# Side-chain replacements in a minibinder against ribonuclease H

## Starting design

The starting design is a 92-residue minibinder directed at bacterial ribonuclease H. All structures and outcomes are computed rather than measured, with effects on binding inferred from how well the interface rates in each modelled complex.

Target sequence: MRHQVFCDGASRSNPGDASIGVSILLDGKEVHAISKKIGIATNNEAEYQALIDGLNFCIDNSIKEIDVFLDSNLVVEQVNKNYKVKAENLKVLNSKVDELIEEFNFIEINHVYREENKRADQLANMALDK

Starting binder sequence: EEEEDEEEDDDEEQEPYEYDPDEMEAIRQIRRLLRPESSPEASDEEFRRAMAPLRFILRRLKAQGGDSARYARLRFLIRRAQRRYRARRRAQ

Modelled complex:
Amino acid sequence: MRHQVFCDGASRSNPGDASIGVSILLDGKEVHAISKKIGIATNNEAEYQALIDGLNFCIDNSIKEIDVFLDSNLVVEQVNKNYKVKAENLKVLNSKVDELIEEFNFIEINHVYREENKRADQLANMALDK
Amino acid sequence: EEEEDEEEDDDEEQEPYEYDPDEMEAIRQIRRLLRPESSPEASDEEFRRAMAPLRFILRRLKAQGGDSARYARLRFLIRRAQRRYRARRRAQ
């Protein structure tokens, strides 16, 4: 039985006031949600931070088998080692994700289109509007 | 109305890794074995054989110091592939 983790980051500008949204499902039902501001960040930094916070929640709750979904193709391809990480700020975040992934017994990082990531987007925007 | 992709332009950040030919072939074989729709009974030996070229390269890089980005990347790929393979087998 695997949890599904949907992640999205948002910012008012690139960089700007930023936030994250994470929706964690078990058997199609949301069992946890994250909606919080993260300060000033670029869009890519916010996407990475949403992933990091989602992974940390799972680790902290002994959830070791997950499918993760993001609508950022860049983040997905970098985490899966298909793309290089060139920007120094993204290297730091990518390295943190690598460390967190080692804690899981099963983890897949998948791209989804924006229309399939609506709840995480909603959570991020809710935090940004506060 | 028309739905527009509001992409942040990260063209310079979107650069694929260039694996050498032996690495690329091994990666392709491992991905084939891990596909959800592939034949489910790749034996442990078949998976180990597909992993062997990457493990060989990793051992050589470790002998040369083991601190290179290439070493870290290959180590990550090998460990993740093995975990995914074992988890898929247990789920069946």

The binder's acidic N-terminal loop runs alongside the target's K81–K86 loop, and binder helix 1 reaches target N82. Arginine-rich helix 3 stretches from target K81, past the helix bearing I101 and E102, to the strand bearing F106 and E108. Each trial modifies the parent sequence, the best design up to that point.

## Trial 1: E13->M and F76->V

With E13->M in the N-terminal loop and F76->V in helix 3, the design ranks worse and cannot be placed reliably. In the parent, E13 hydrogen-bonds to target Q78 and the backbone of K86 and A87, while F76 rests against target K81, D98 and I101. Methionine lacks the carboxylate and valine covers less surface, so either could be responsible.

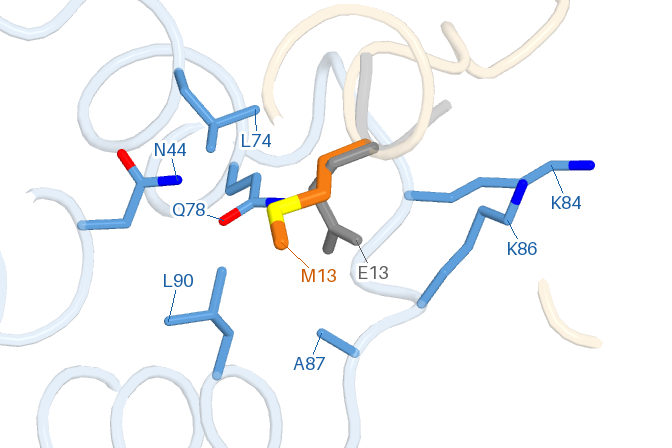
E13->M near target L74, Q78, K86 and A87, with the old side chain gray, the new one orange and target residues blue. Dashes in these pictures mark polar contacts in a single prediction; the discussion ignores those that don't recur across predictions.

## Trial 2: D10->S, Y17->F and R31->H

Combining the loop replacements D10->S and Y17->F with R31->H in helix 1 decreases predicted affinity. In the parent, D10 hydrogen-bonds to target N44, Y17 lies against target K81, Y83 and K84, and R31 hydrogen-bonds to target N82. Shorter side chains at 10 and 31 may not reach their partners, but the variant's placement is too uncertain to tell.

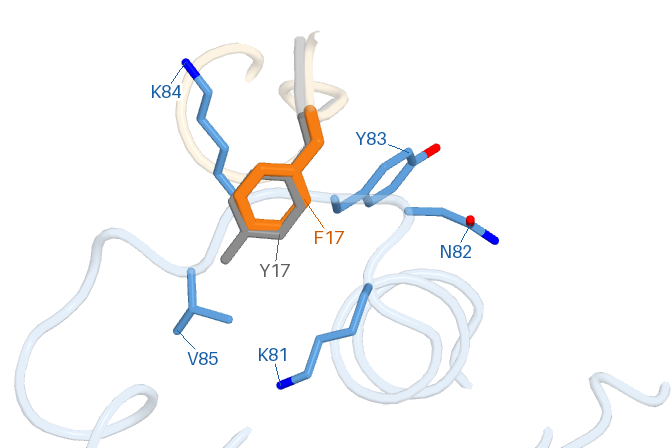
Y17->F beside target K81, N82, Y83 and K84.

## Trial 3: Y17->S

Y17->S alone ranks worse, with no dependable binding mode. Serine could still make the backbone hydrogen bond to target N82, but cannot cover K81, Y83 and K84 as tyrosine does. This suggests that side-chain bulk helps seat the loop.

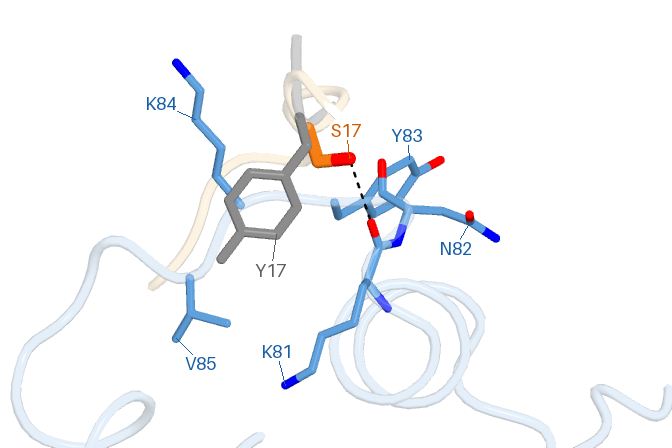
Y17->S with target residues K81 through V85.

## Trial 4: E8->L, E12->D and E15->F

The loop variant carrying E8->L, E12->D and E15->F is predicted to bind more weakly, and its position is unresolved. In the parent, E8 has no lasting contact, the E12 backbone bonds to target K86, and E15 forms salt bridges with target K84 and K86. Removing acid beside these lysines is a plausible cause, though not an isolated one.

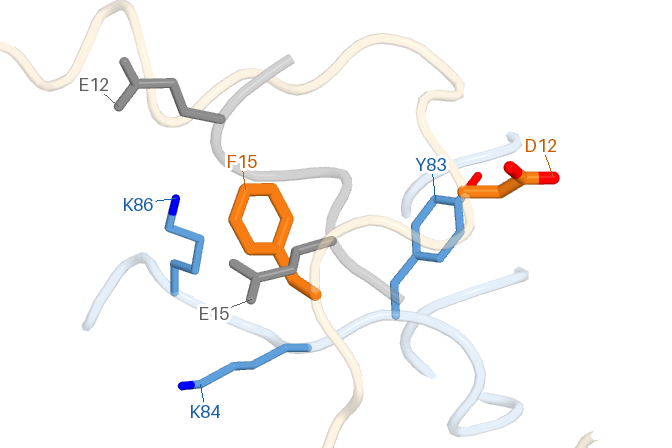
E15->F and E12->D near target Y83, K84 and K86.

## Trial 5: R80->E and R84->E

Reversing charges in helix 3 with R80->E and R84->E gives a design that ranks worse and has no trustworthy pose. R80 originally hydrogen-bonds to target N80, and R84 pairs with target E108. The new glutamates may be repelled by a surface already carrying E102 and E108.

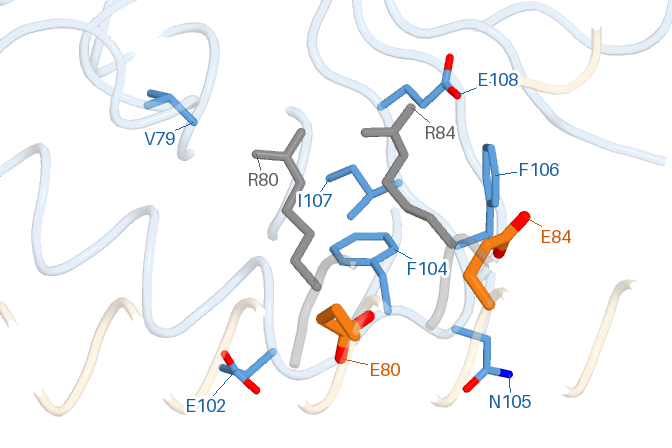
R80->E and R84->E, overlaid on the parent's pose near target E102, F106 and E108.

## Trial 6: E12->R and A87->I

Predicted affinity decreases with E12->R in the loop and A87->I in helix 3. Arginine brings positive charge near target K86, and isoleucine adds bulk where binder A87 meets target F106. Repulsion and crowding are both possible, but no reliable complex emerges to distinguish them.

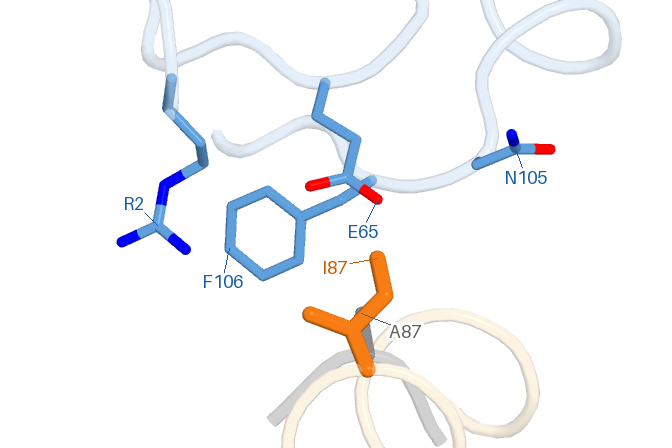
A87->I, overlaid on the parent's pose near target N105 and F106.

## Trial 7: Y17->F and A69->E

Y17->F in the loop, paired with A69->E in helix 3, ranks far better, and this variant becomes the parent sequence. F17 keeps the backbone hydrogen bond to target N82 and the contact with K84, but no longer rests on K81 or Y83. Binder R73 now hydrogen-bonds to the backbone of those residues, while binder E13 and E15 lose some contact with target K86.

Removing the hydroxyl may let R73 settle against the target loop. Position 69 makes no persistent target contact before or after, but could act within the binder, so neither replacement earns sole credit. Y17->F also appears in trial 2, which shows how much accompanying changes matter.

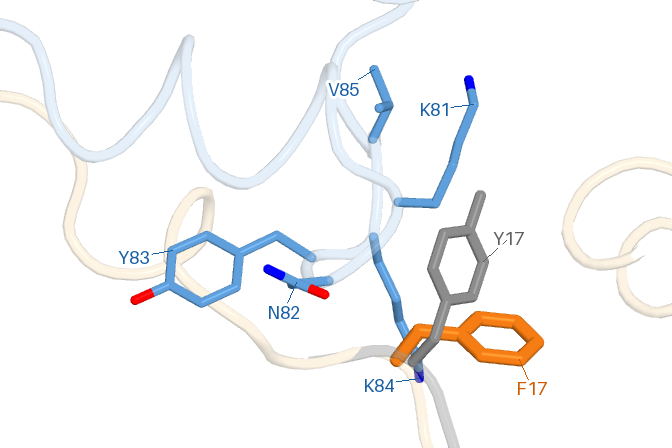
Y17->F alongside the target's K81–V85 segment.

## Trial 8: E15->A and R84->Q

Together, E15->A in the loop and R84->Q in helix 3 are predicted to bind more weakly. A15 preserves the backbone bond to target K84 but gives up the salt bridges to K84 and K86. Q84 still touches target F106 but loses E108. The binder's A87 contact with target F106 and R90 salt bridge with target E65 also disappear. Lost charge pairing probably contributes, and renewed contact between binder E13 and target K86 does not compensate.

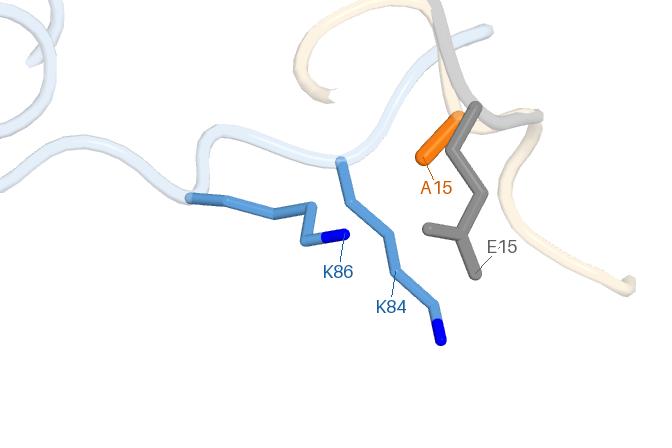
E15->A next to target K84 and K86.

## Trial 9: R80->Y and R84->Y

Placing R80->Y and R84->Y in helix 3 causes a large decrease in predicted affinity, leaving the pose uncertain. In the parent, R80 engages target N80 and I101, and R84 engages target F106 and E108. Uncharged, rigid rings may suit this partly acidic surface less well than flexible arginines.

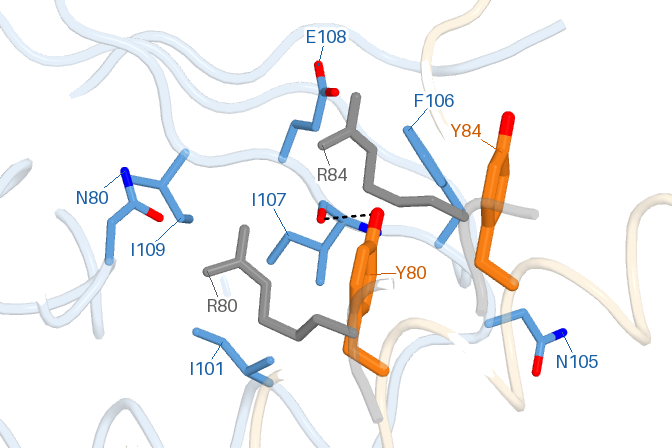
R80->Y and R84->Y near target N80, I101, F106 and E108.

## Trial 10: R83->F

The single helix 3 replacement R83->F ranks far worse. Arginine forms a salt bridge with target E102 and hydrogen-bonds to the backbone of E102 and F104. Phenylalanine only grazes this region, and binder R80 also loses its bond to target N80. The end of this target helix appears to need a hydrogen-bond donor, which a phenyl ring cannot supply.

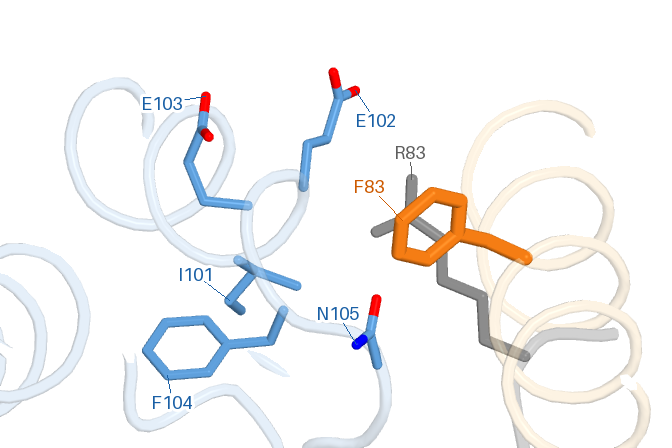
R83->F facing target E102, F104 and N105.

## Trial 11: E13->F

With E13->F in the loop, the binder is predicted to bind much more weakly. E13 lies against target L74, A87 and L90, yet phenylalanine finds no stable contact despite those nonpolar neighbours. The binder shifts, separating its A87 from target F106 and its R90 from target E65. Added hydrophobicity seems not to help when the side chain fails to settle on the patch.

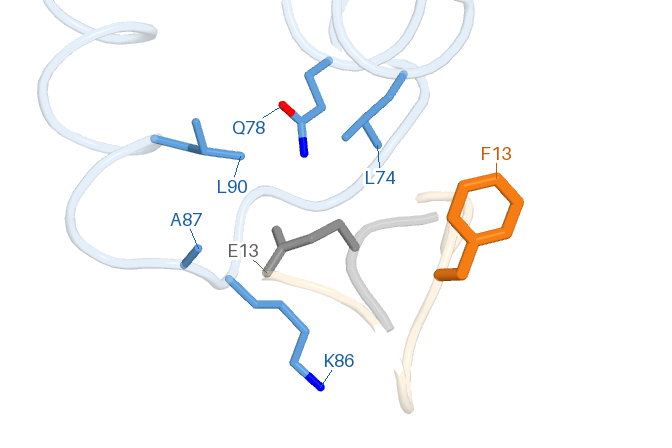
E13->F near target L74, A87 and L90.

## Trial 12: E8->W, P16->Y and R31->L

The loop replacements E8->W and P16->Y, with R31->L in helix 1, rank far worse and yield no credible placement. E8 has no regular partner, but P16 sits against target Y83, and R31 bonds to target N82 and the N80 backbone. Leucine cannot make those bonds, and losing proline may loosen the loop; their shares are unknown.

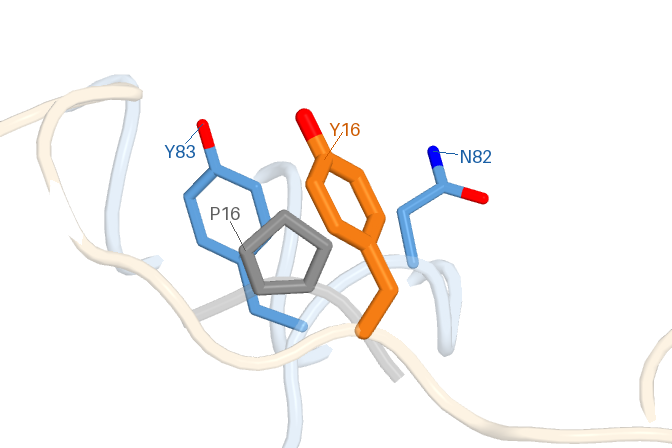
P16->Y beside target N82 and Y83.

## Trial 13: E13->R, L77->S and R84->Y

Predicted affinity decreases sharply when E13->R in the loop joins L77->S and R84->Y in helix 3. The set puts positive charge near target K86, shrinks the leucine resting on target K81 and removes the partner of target E108. With the binder's position undetermined, the cause cannot be narrowed further.

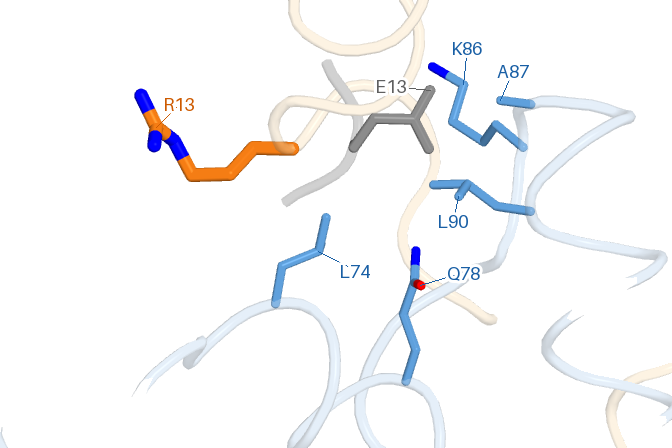
E13->R, overlaid on the parent's pose near target L74, K86 and L90.

## Trial 14: D5->P, Q14->G and R84->T

D5->P and Q14->G in the loop, with R84->T in helix 3, rank better and are carried forward. Position 5 remains without steady contact, and G14 only skims target L74 and Y83, where Q14 rested on Y83. T84 keeps target F106 but loses the E108 salt bridge. The pose shifts, and binder E13 leaves target L74.

These contacts do not explain the gain, although proline and glycine may reshape the loop. The result does show that the salt bridge from position 84 is dispensable in this combination.

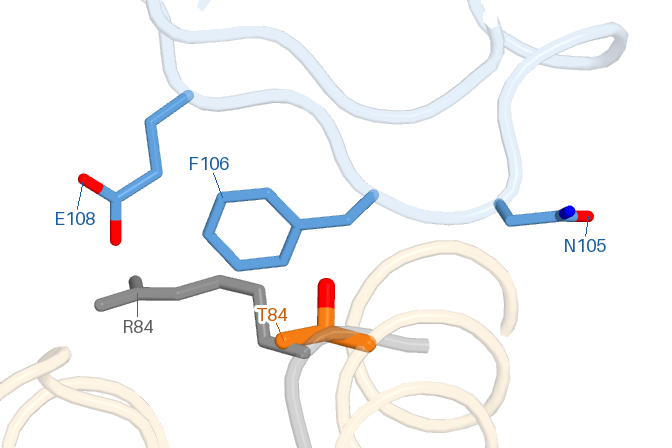
R84->T near target N105, F106 and E108.

## Trial 15: L34->H

L34->H in helix 1 increases predicted affinity and enters the parent sequence. Leucine makes no sustained target contact, whereas histidine lies against target F106 and E108 and hydrogen-bonds to the I107 backbone. Binder R35 gains a salt bridge with target E108, and binder P36 meets target F106, although binder R83 loses its bond to the target F104 backbone. A flat, polar ring appears well suited to a strand offering both an aromatic side chain and an accessible backbone.

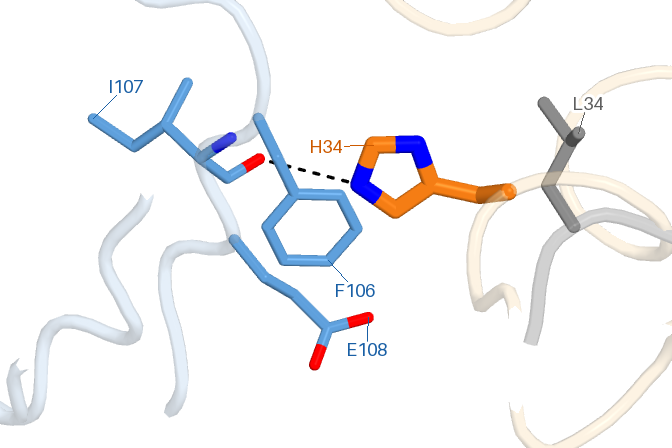
L34->H beside target F106, I107 and E108.

## Trial 16: E6->D

The design with E6->D near the N-terminus ranks about the same, and the parent sequence is retained. Neither residue holds a target contact and the charge is conserved, which is consistent with the unchanged result.

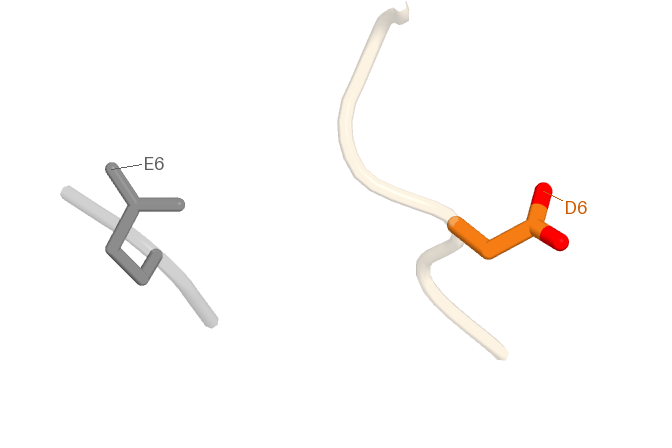
E6->D, with the old binder overlaid on the new pose and no target residue close enough to draw.

## Trial 17: F17->L

F17->L in the loop is predicted to bind far more weakly. Leucine keeps the backbone bond to target N82 and touches the whole K81–K84 stretch, but binder R73 loses its hydrogen bonds to the backbone of target K81 and Y83. Those bonds are also absent with the original tyrosine. Phenylalanine may therefore supply bulk in a shape that leaves room for R73, which seems to matter more than wider contact at position 17.

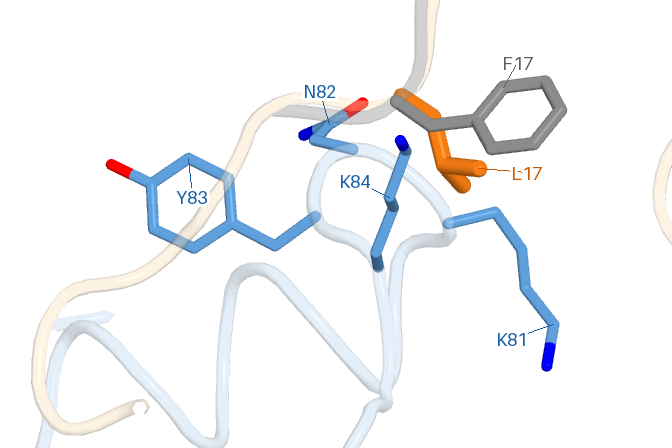
F17->L with target K81, N82, Y83 and K84.

## Final design

The best design comes from trial 15 and carries D5->P, Q14->G, Y17->F, L34->H, A69->E and R84->T. It ranks far better than the start, and its interface is predicted with confidence.

Final binder sequence: EEEEPEEEDDDEEGEPFEYDPDEMEAIRQIRRLHRPESSPEASDEEFRRAMAPLRFILRRLKAQGGDSERYARLRFLIRRAQRTYRARRRAQ

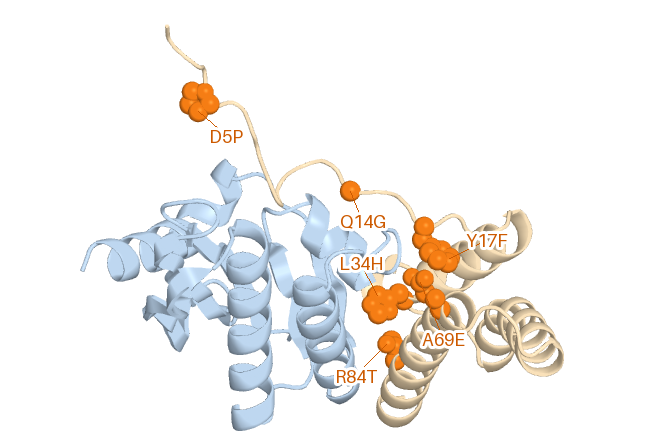
The final complex, with the target pale blue, the binder pale orange and side chains that differ from the start as orange spheres.

## What the predictions favor against this target

Along the target's K81–K86 loop, the predictions favor backbone pairing through binder positions 15 and 17, with phenylalanine at 17. Binder E15 complements the lysines, P16 rests on target Y83, and Y19, R31 and R73 donate hydrogen bonds to the target backbone.

Around target I101 and E102, the modelled interface uses nonpolar F76 and L77, which cover I101 and neighbouring K81, together with arginines at 79, 80 and 83 for charge pairing and backbone bonds. Of these, R83 has the most direct support. At the target's F106–E108 strand, the predictions favor histidine at 34, backed by R35 and P36, while binder E37 pairs with target R2.

The clearest replacements to avoid are phenylalanine at 13 or 83 and serine or leucine at 17. Combined replacements also argue, less directly, against removing the acid at 15, shortening R31, or placing glutamate or tyrosine at 80 and 84. Overall, the predictions favor side chains that bond to the target's exposed backbone over added hydrophobic bulk.